Biochemist: The surface this binder covers is a patch of helices and neighbouring loops on a DUF1508 domain-containing protein from Gammaproteobacteria. The binder is a helical miniprotein of 75 residues.

The target sequence is: MASKYKLFKGTDGQYYFSLTAENGERILQSEGYLQKAGAQNGIQSCRAHSPVDWNYKQHQSLSGFWFTLTAVNGQVIGRSEMYVSAAGRDNGIAAVKRCGPFAPVEDLTPASAY

The starting binder is: DDDILDITEEDAQRIFEAFGGNAFALRLFLQSFREKFRQLRAAGMSDADARREVQKPFREAKETLEAHLEAMRRQ

Predicted starting complex, target first:
């Protein structure tokens, strides 16, 4: 499989993107955006920030390990899934660094042809 | 303004291609390092130290992007 961003509209009416690795796993999920253009800009921000280690924040709780990718201004670009180990989290970060800069976009949003 | 990243036109072109030809992503990428430099300087770091703190991660990110681009071209 090839890595890709998936751009989609949630049941809440907001727009999201996710990034999937070559094995089909979701390695990053965005917050909701009120407008499609916001999610599209979020994808470009993800590309730009994904290569740089200092943009990743590593987290741990009783529920497990996870990371966020953040812009230099502090805005969260996306969040990982929950991993059972720090090693899994580290592998997830490596996958975002590998796929984020150039993964193609699959636009799954409904056509609005009114 | 003096550009702390000291990139060549060739560097910019390779990074652009590594972002899939996305000029917006390239601009955000470069801008993120310049903003980090500004933040370090505002926090009191010397010009020389702030340049070193930004340039090393920039070189590492550039190398990663170029490696991905080279791998794509060989495939």
């Amino acid at each position: 499989m090839a890595s890709k961003y998936k751009l989609f509209k949630g049941t809440d009416g907001q727009y999201y993107f996710s990034l999937t690795a070559e094995n089909g796993e979701r390695i990053l999920q965005s917050e909701g955006y009120l407008q499609k253009a916001g999610a599209q800009n979020g994808i470009q921000s993800c590309r730009a920030h994904s290569p740089v280690d200092w943009n990743y924040k590593q987290h741990q709780s009783l529920s497990g390990f996870w990371f966020t990718l953040t812009a230099v201004n502090g805005q969260v670009i996306g969040r990982s899934e929950m991993y059972v180990s720090a090693a899994g989290r580290d592998n997830g970060i490596a996958a975002v660094k590998r796929c984020g800069p150039f993964a193609p976009v699959e636009d799954l949003t409904p056509a609005s042809a009114y | 303004d003096d550009d702390i990243l000291d990139i060549t036109e060739e560097d910019a072109q390779r990074i652009f291609e590594a972002f899939g030809g996305n000029a917006f992503a390239l601009r955000l990428f470069l801008q993120s390092f310049r903003e980090k430099f500004r933040q370090l300087r505002a926090a009191g770091m010397s010009d020389a130290d702030a340049r070193r703190e930004v340039q090393k991660p920039f070189r590492e990110a550039k190398e990663t992007l170029e490696a991905h681009l080279e791998a794509m071209r060989r495939q």

How do they meet?

Structural biologist: Every structure and binding effect I describe is computed, with none measured at the bench. The binder's first helix sets Phe19 against target Arg47, Ala48 and Pro101. Its second helix runs across the site from target Asn41 to Trp54 and Val72, and its third reaches from target Trp54 past Pro51 to Phe102. Each candidate is made from the best design so far, the incumbent, and compared with it.

Biochemist: What happens with Gly20Ser, Ala25Leu and Glu53Lys?

Structural biologist: Computed binding goes down sharply. In the second helix, Ala25 rests against target Arg47, and leucine also reaches target Gln44. Binder Leu28 picks up target His49, but binder Phe19 loses target Arg47 and binder Met72 loses target Phe102. The binder's loop position 20 stays clear of the target, and its position 53 still only grazes target Trp54. Leucine may crowd the interface, though the edits cannot be separated.

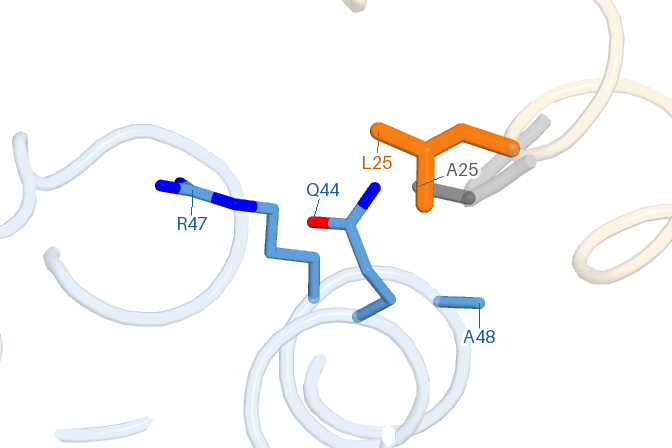
Ala25Leu beside target Gln44, Arg47 and Ala48, with the old side chain gray, the new one orange and target residues blue. Dashes in these pictures mark polar contacts in a single prediction; the discussion ignores those that don't recur across predictions.

Biochemist: What about Phe33Tyr?

Structural biologist: It is predicted to destabilize the complex greatly. Either ring at this second-helix position lies against target Val52 and Trp54, and binder Ser32 even gains a hydrogen bond to target Asn55. The contacts don't explain the loss. Possibly the added hydroxyl is costly to bury against a nonpolar patch.

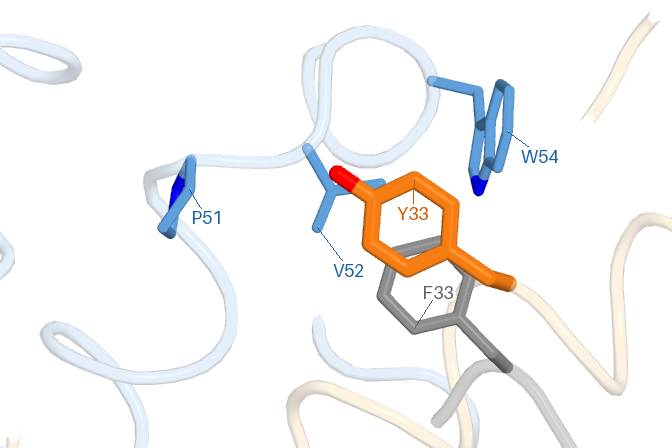
Phe33Tyr with target Pro51, Val52 and Trp54.

Biochemist: And Phe29Trp, a turn earlier in that helix?

Structural biologist: Computed binding goes far down. Phenylalanine spans target Ala48 and Pro51, whereas tryptophan keeps only Ala48. I infer that the larger ring cannot settle into the same space, so a bigger side chain need not cover more of the target.

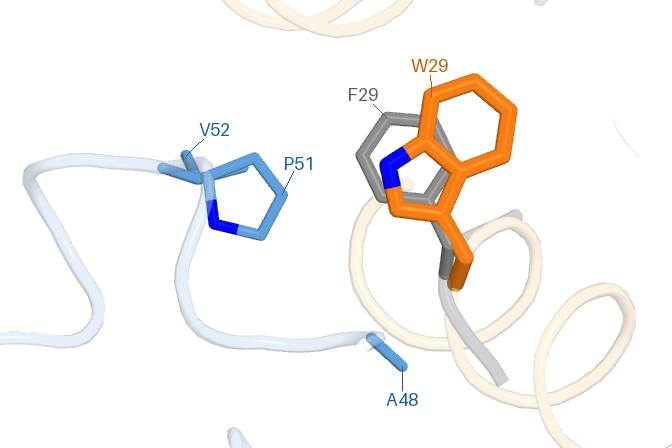
Phe29Trp with target Ala48, Pro51 and Val52.

Biochemist: How does the candidate with Phe19Tyr, Phe24Ser and Phe29Leu fare?

Structural biologist: Its computed binding goes down. Tyr19 makes a hydrogen bond to the backbone of target Arg47 and keeps target Pro101, but gives up target Ala48. Early in the second helix, Phe24 lies against target Asn41 and Gln44, while serine merely brushes Gln44. Leu29 keeps target Ala48 and loses Pro51. The new hydrogen bond apparently fails to repay the lost packing, though no single edit can be blamed.

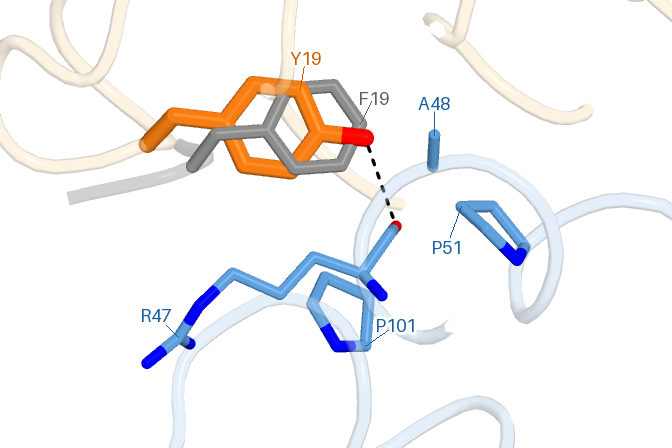
Phe19Tyr with target Arg47, Ala48, Pro51 and Pro101.

Biochemist: What do Ala18Ile, Ala61Met and Leu65Trp do together?

Structural biologist: They are predicted to destabilize the complex severely. In the first helix, Ala18 skims target Pro101 and Phe102, and isoleucine makes fuller contact with Phe102. In the third, Met61 still meets target Pro51, and Trp65 still meets target Pro51 and Pro101. Farther along, binder Met72 loses target Phe102. The extra bulk finds no new partners and may prop the third helix away.

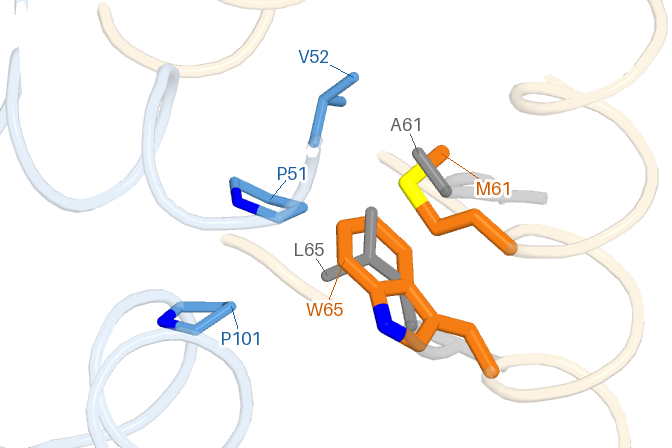
Leu65Trp and Ala61Met with target Pro51, Val52 and Pro101.

Biochemist: Take Leu28Arg, Phe33Leu and Met72Asp.

Structural biologist: Computed binding goes down steeply. Arg28, in the second helix, keeps leucine's contact with target Ser45 and adds a hydrogen bond to the backbone of target Asn41. However, Leu33 holds target Trp54 without Val52, and Asp72, late in the third helix, lets go of target Phe102. Lost nonpolar contact is a plausible cause, as a short carboxylate is a poor partner for an aromatic face.

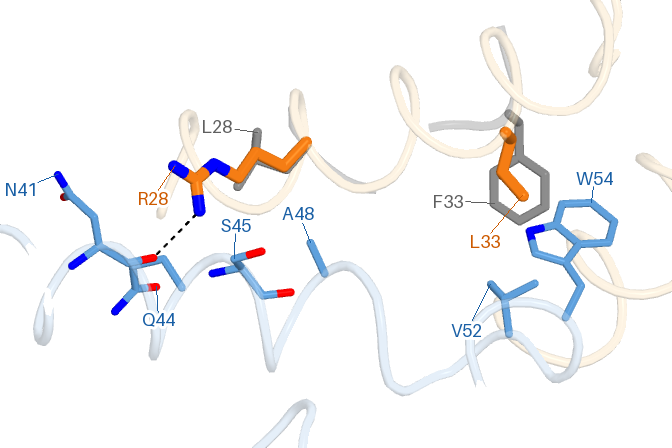
Leu28Arg and Phe33Leu with target Asn41, Gln44, Ser45, Ala48, Val52 and Trp54.

Biochemist: What comes of Phe19Met, Phe29Val and Lys36Ile?

Structural biologist: A large destabilization is predicted. In the incumbent, the two phenylalanines together cover target Arg47, Ala48, Pro51 and Pro101, while Lys36 in the second helix lies along target Trp54. The candidate cannot be placed reliably on the target, so its contacts are unknown. Removing both rings may take away too much of the interface's centre.

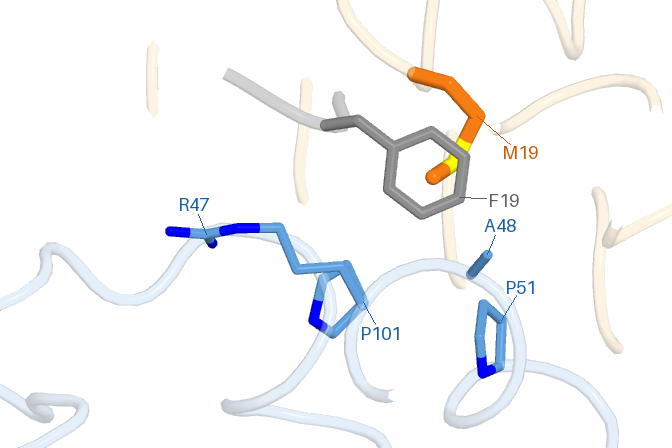
Phe19Met with target Arg47, Ala48, Pro51 and Pro101.

Biochemist: And Ala25Gln alone?

Structural biologist: That edit sends computed binding far down. Glutamine keeps alanine's contact with target Arg47, and it both touches and hydrogen bonds to target Gln44, so the contacts alone don't account for the result. Perhaps a long side chain fits poorly here, which would also agree with the leucine candidate.

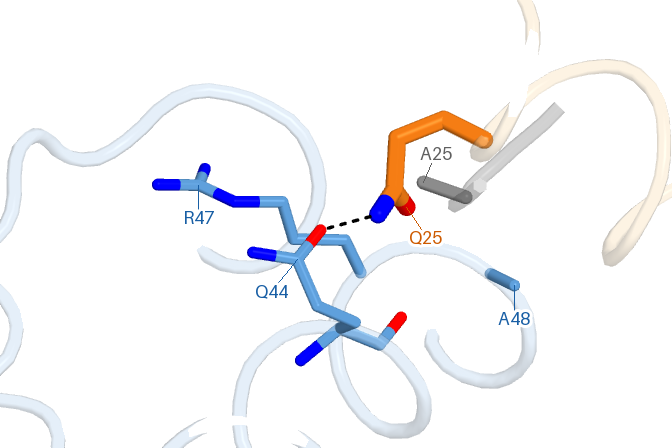
Ala25Gln with target Gln44, Arg47 and Ala48.

Biochemist: What does Phe33Arg do?

Structural biologist: It is predicted to destabilize the complex strongly. Phenylalanine sits against target Val52 and Trp54, but with arginine the binder's placement is too uncertain to describe contacts. Taken with tyrosine and leucine, this suggests a spot that prefers a wholly nonpolar ring. The starting design remains the incumbent.

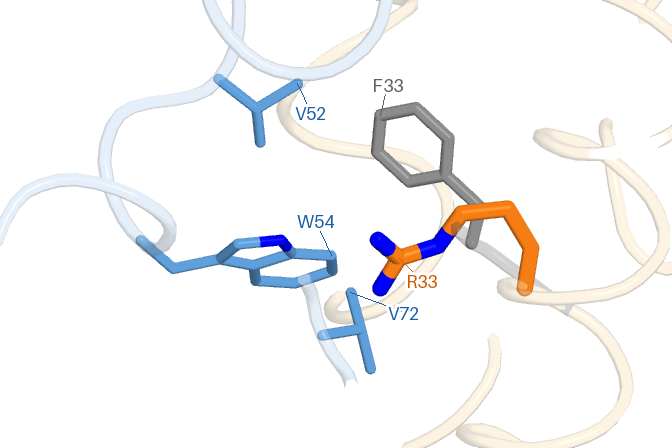
Phe33Arg, laid onto the earlier design's pose, with target Val52, Trp54 and Val72.

Biochemist: How about Glu35Ile, also in the second helix?

Structural biologist: Computed binding goes up, and this candidate becomes the incumbent. Both glutamate and isoleucine touch Val72 in a target loop. Binder Ser32 now joins in against that valine, while binder His68 loses target Phe102. A branched hydrocarbon probably suits valine better than a carboxylate, which gives up favourable contact with water when it approaches a nonpolar surface.

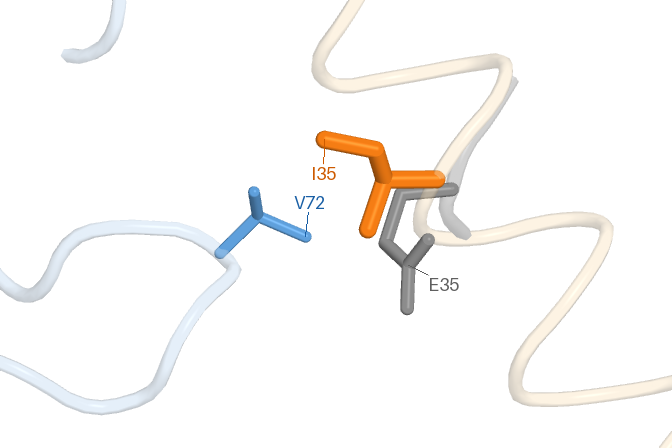
Glu35Ile with target Val72.

Biochemist: With Ile35 in place, what follows from Ala25Val, Glu53Thr and Pro57Ala?

Structural biologist: They are predicted to stabilize the complex, and all three carry forward. Where alanine meets only target Arg47, Val25 also meets target Gln44 and Ala48. Compact valine may fill a space that leucine and glutamine overrun. In the third helix, Thr53 grazes target Trp54 as glutamate does, and Ala57 keeps proline's contact with that ring. Replacing proline restores a backbone hydrogen bond donor and could steady the helix. Any of these edits might supply the gain.

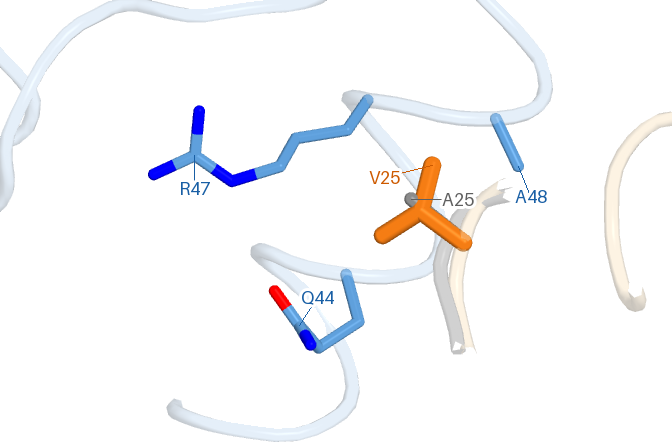
Ala25Val with target Gln44, Arg47 and Ala48.

Biochemist: What about Glu9Pro, Thr64Ile and Leu65Ala on that incumbent?

Structural biologist: Computed binding goes down a long way. In the third helix, Thr64 hardly reaches target Lys97, while isoleucine contacts both it and target Pro51. But Ala65 loses leucine's hold on target Pro51 and Pro101, and binder Phe19 loses target Ala48. The binder's position 9 has no lasting target contact either way, though proline could disturb the first helix. I suspect a gap where the leucine sat.

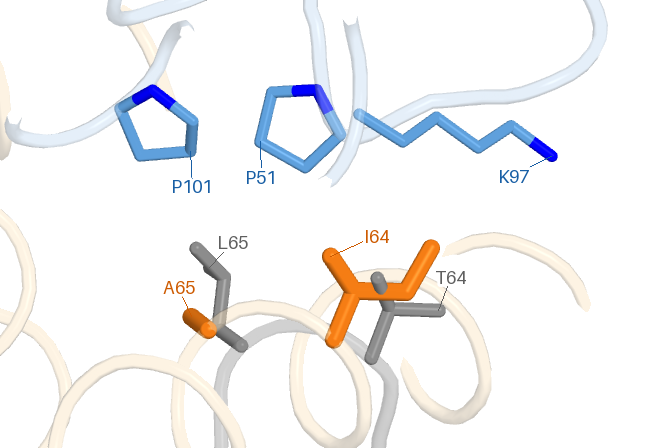
Leu65Ala and Thr64Ile with target Pro51, Lys97 and Pro101.

Biochemist: And Phe29Gln?

Structural biologist: The complex is predicted to be much less stable. The incumbent's Phe29 covers target Ala48, Pro51 and Val52, and glutamine retains only Ala48. Binder Phe19 also loses target Ala48 and Pro51, so the two rings may support each other. Glutamine, tryptophan and leucine all miss target Pro51, which points to phenylalanine's shape as well as its nonpolar character.

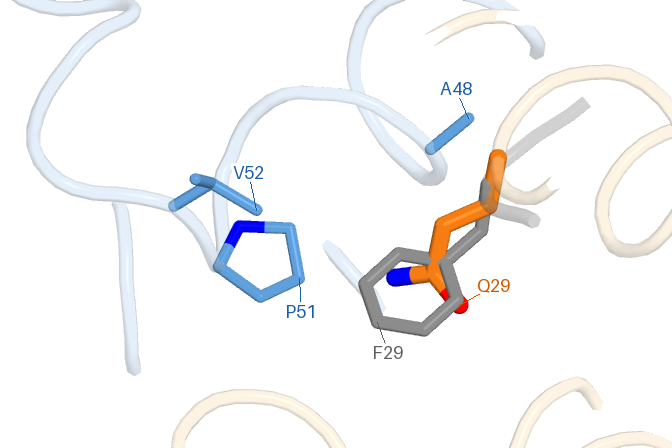
Phe29Gln with target Ala48, Pro51 and Val52.

Biochemist: What is the effect of Leu28Ile?

Structural biologist: Computed binding is essentially unchanged, and the incumbent keeps leucine. Leu28 now touches target Gln44 and Ala48, while isoleucine touches only Ala48. The position seems to tolerate different branching in a nonpolar side chain of the same size.

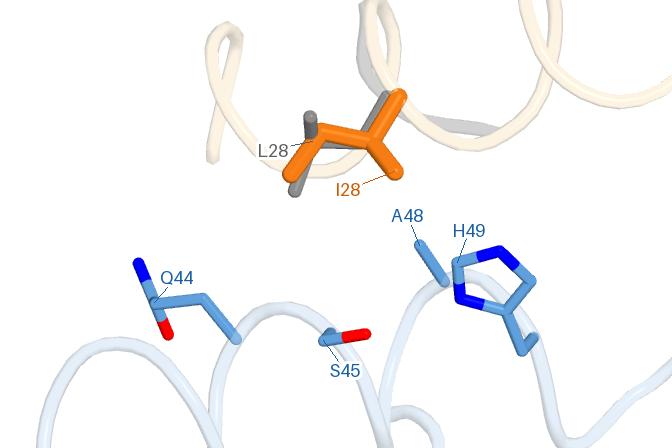
Leu28Ile with target Gln44, Ser45, Ala48 and His49.

Biochemist: How do Asp3Asn, Thr64Ile and Leu65Ala fare?

Structural biologist: They are predicted to destabilize the complex heavily. Position 3, in the binder's opening loop, stays off the target with either residue. Ile64 gains target Pro51, but Ala65 leaves target Pro51 and Pro101 and only skims Phe102. Binder Phe19 loses target Ala48 and Pro51 too. Since the drop recurs without Glu9Pro, the shared pair is the likely cause. The contacts point toward Leu65Ala, although neither edit appears without the other.

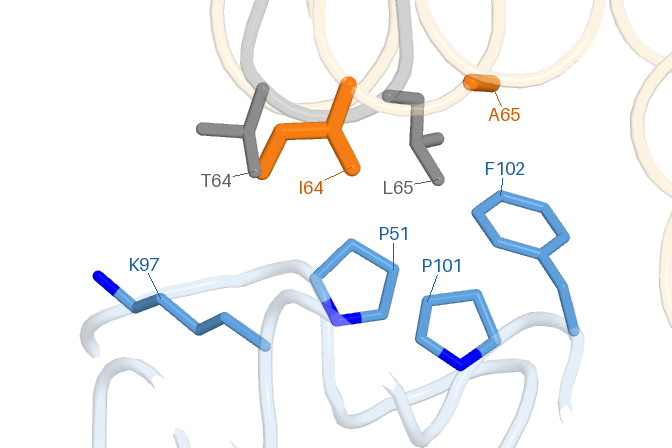
Thr64Ile and Leu65Ala with target Pro51, Lys97, Pro101 and Phe102.

Biochemist: What about Phe24Glu?

Structural biologist: Computed binding holds about level, so the incumbent stays. Phenylalanine leans on target Gln44, which glutamate scarcely reaches. This ring appears to contribute little at the polar edge of the site, and that hints that Phe24Ser is not the main liability in its earlier candidate.

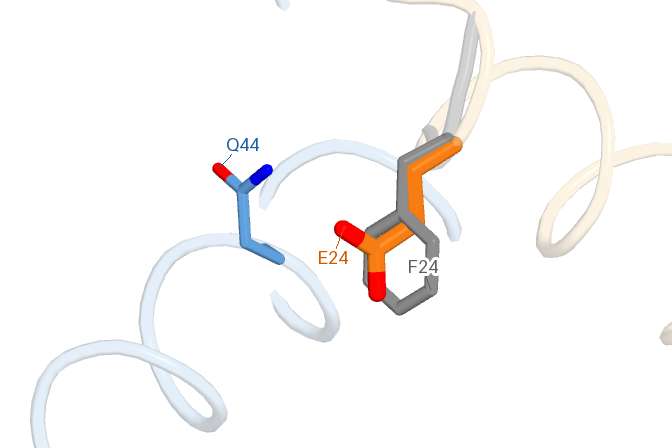
Phe24Glu with target Gln44.

Biochemist: Which design comes out best overall?

Structural biologist: The one carrying Ala25Val, Glu35Ile, Glu53Thr and Pro57Ala. Its computed binding is far above that of the start, and its interface is modelled with confidence.

Its sequence is: DDDILDITEEDAQRIFEAFGGNAFVLRLFLQSFRIKFRQLRAAGMSDADARRTVQKAFREAKETLEAHLEAMRRQ

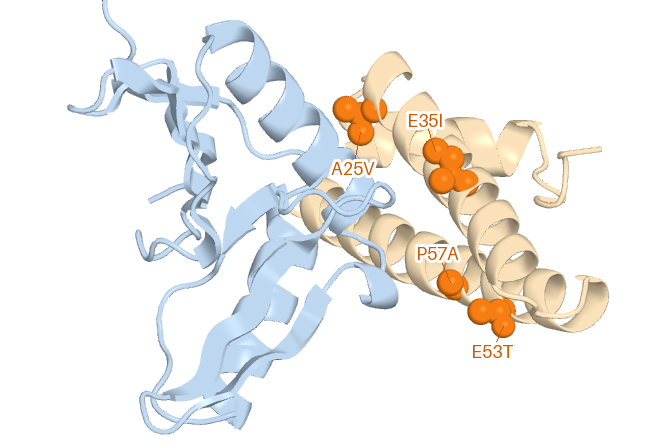
The whole final complex, with the target pale blue, the binder pale orange and the side chains that differ from the start as orange spheres.

Biochemist: So what does this target want from a binder?

Structural biologist: The predictions favor a closely fitted nonpolar face over target Ala48, Pro51, Val52, Trp54 and Pro101. On the binder, that means phenylalanine at 29 and 33, as single edits show, and probably Phe19 and Leu65, where the evidence comes from combined edits. They favor isoleucine over glutamate at binder position 35, opposite target Val72, and they favor a compact Val25 together with Thr53 and Ala57. The binder has more freedom at 24, which accepts glutamate, and at 28, which accepts isoleucine.

They disfavor polar or resized replacements for the central rings, long side chains at binder position 25, and combinations that shrink or enlarge Leu65. An added hydrogen bond is no assurance of better predicted binding here, where the fit of the nonpolar side chains appears to matter more.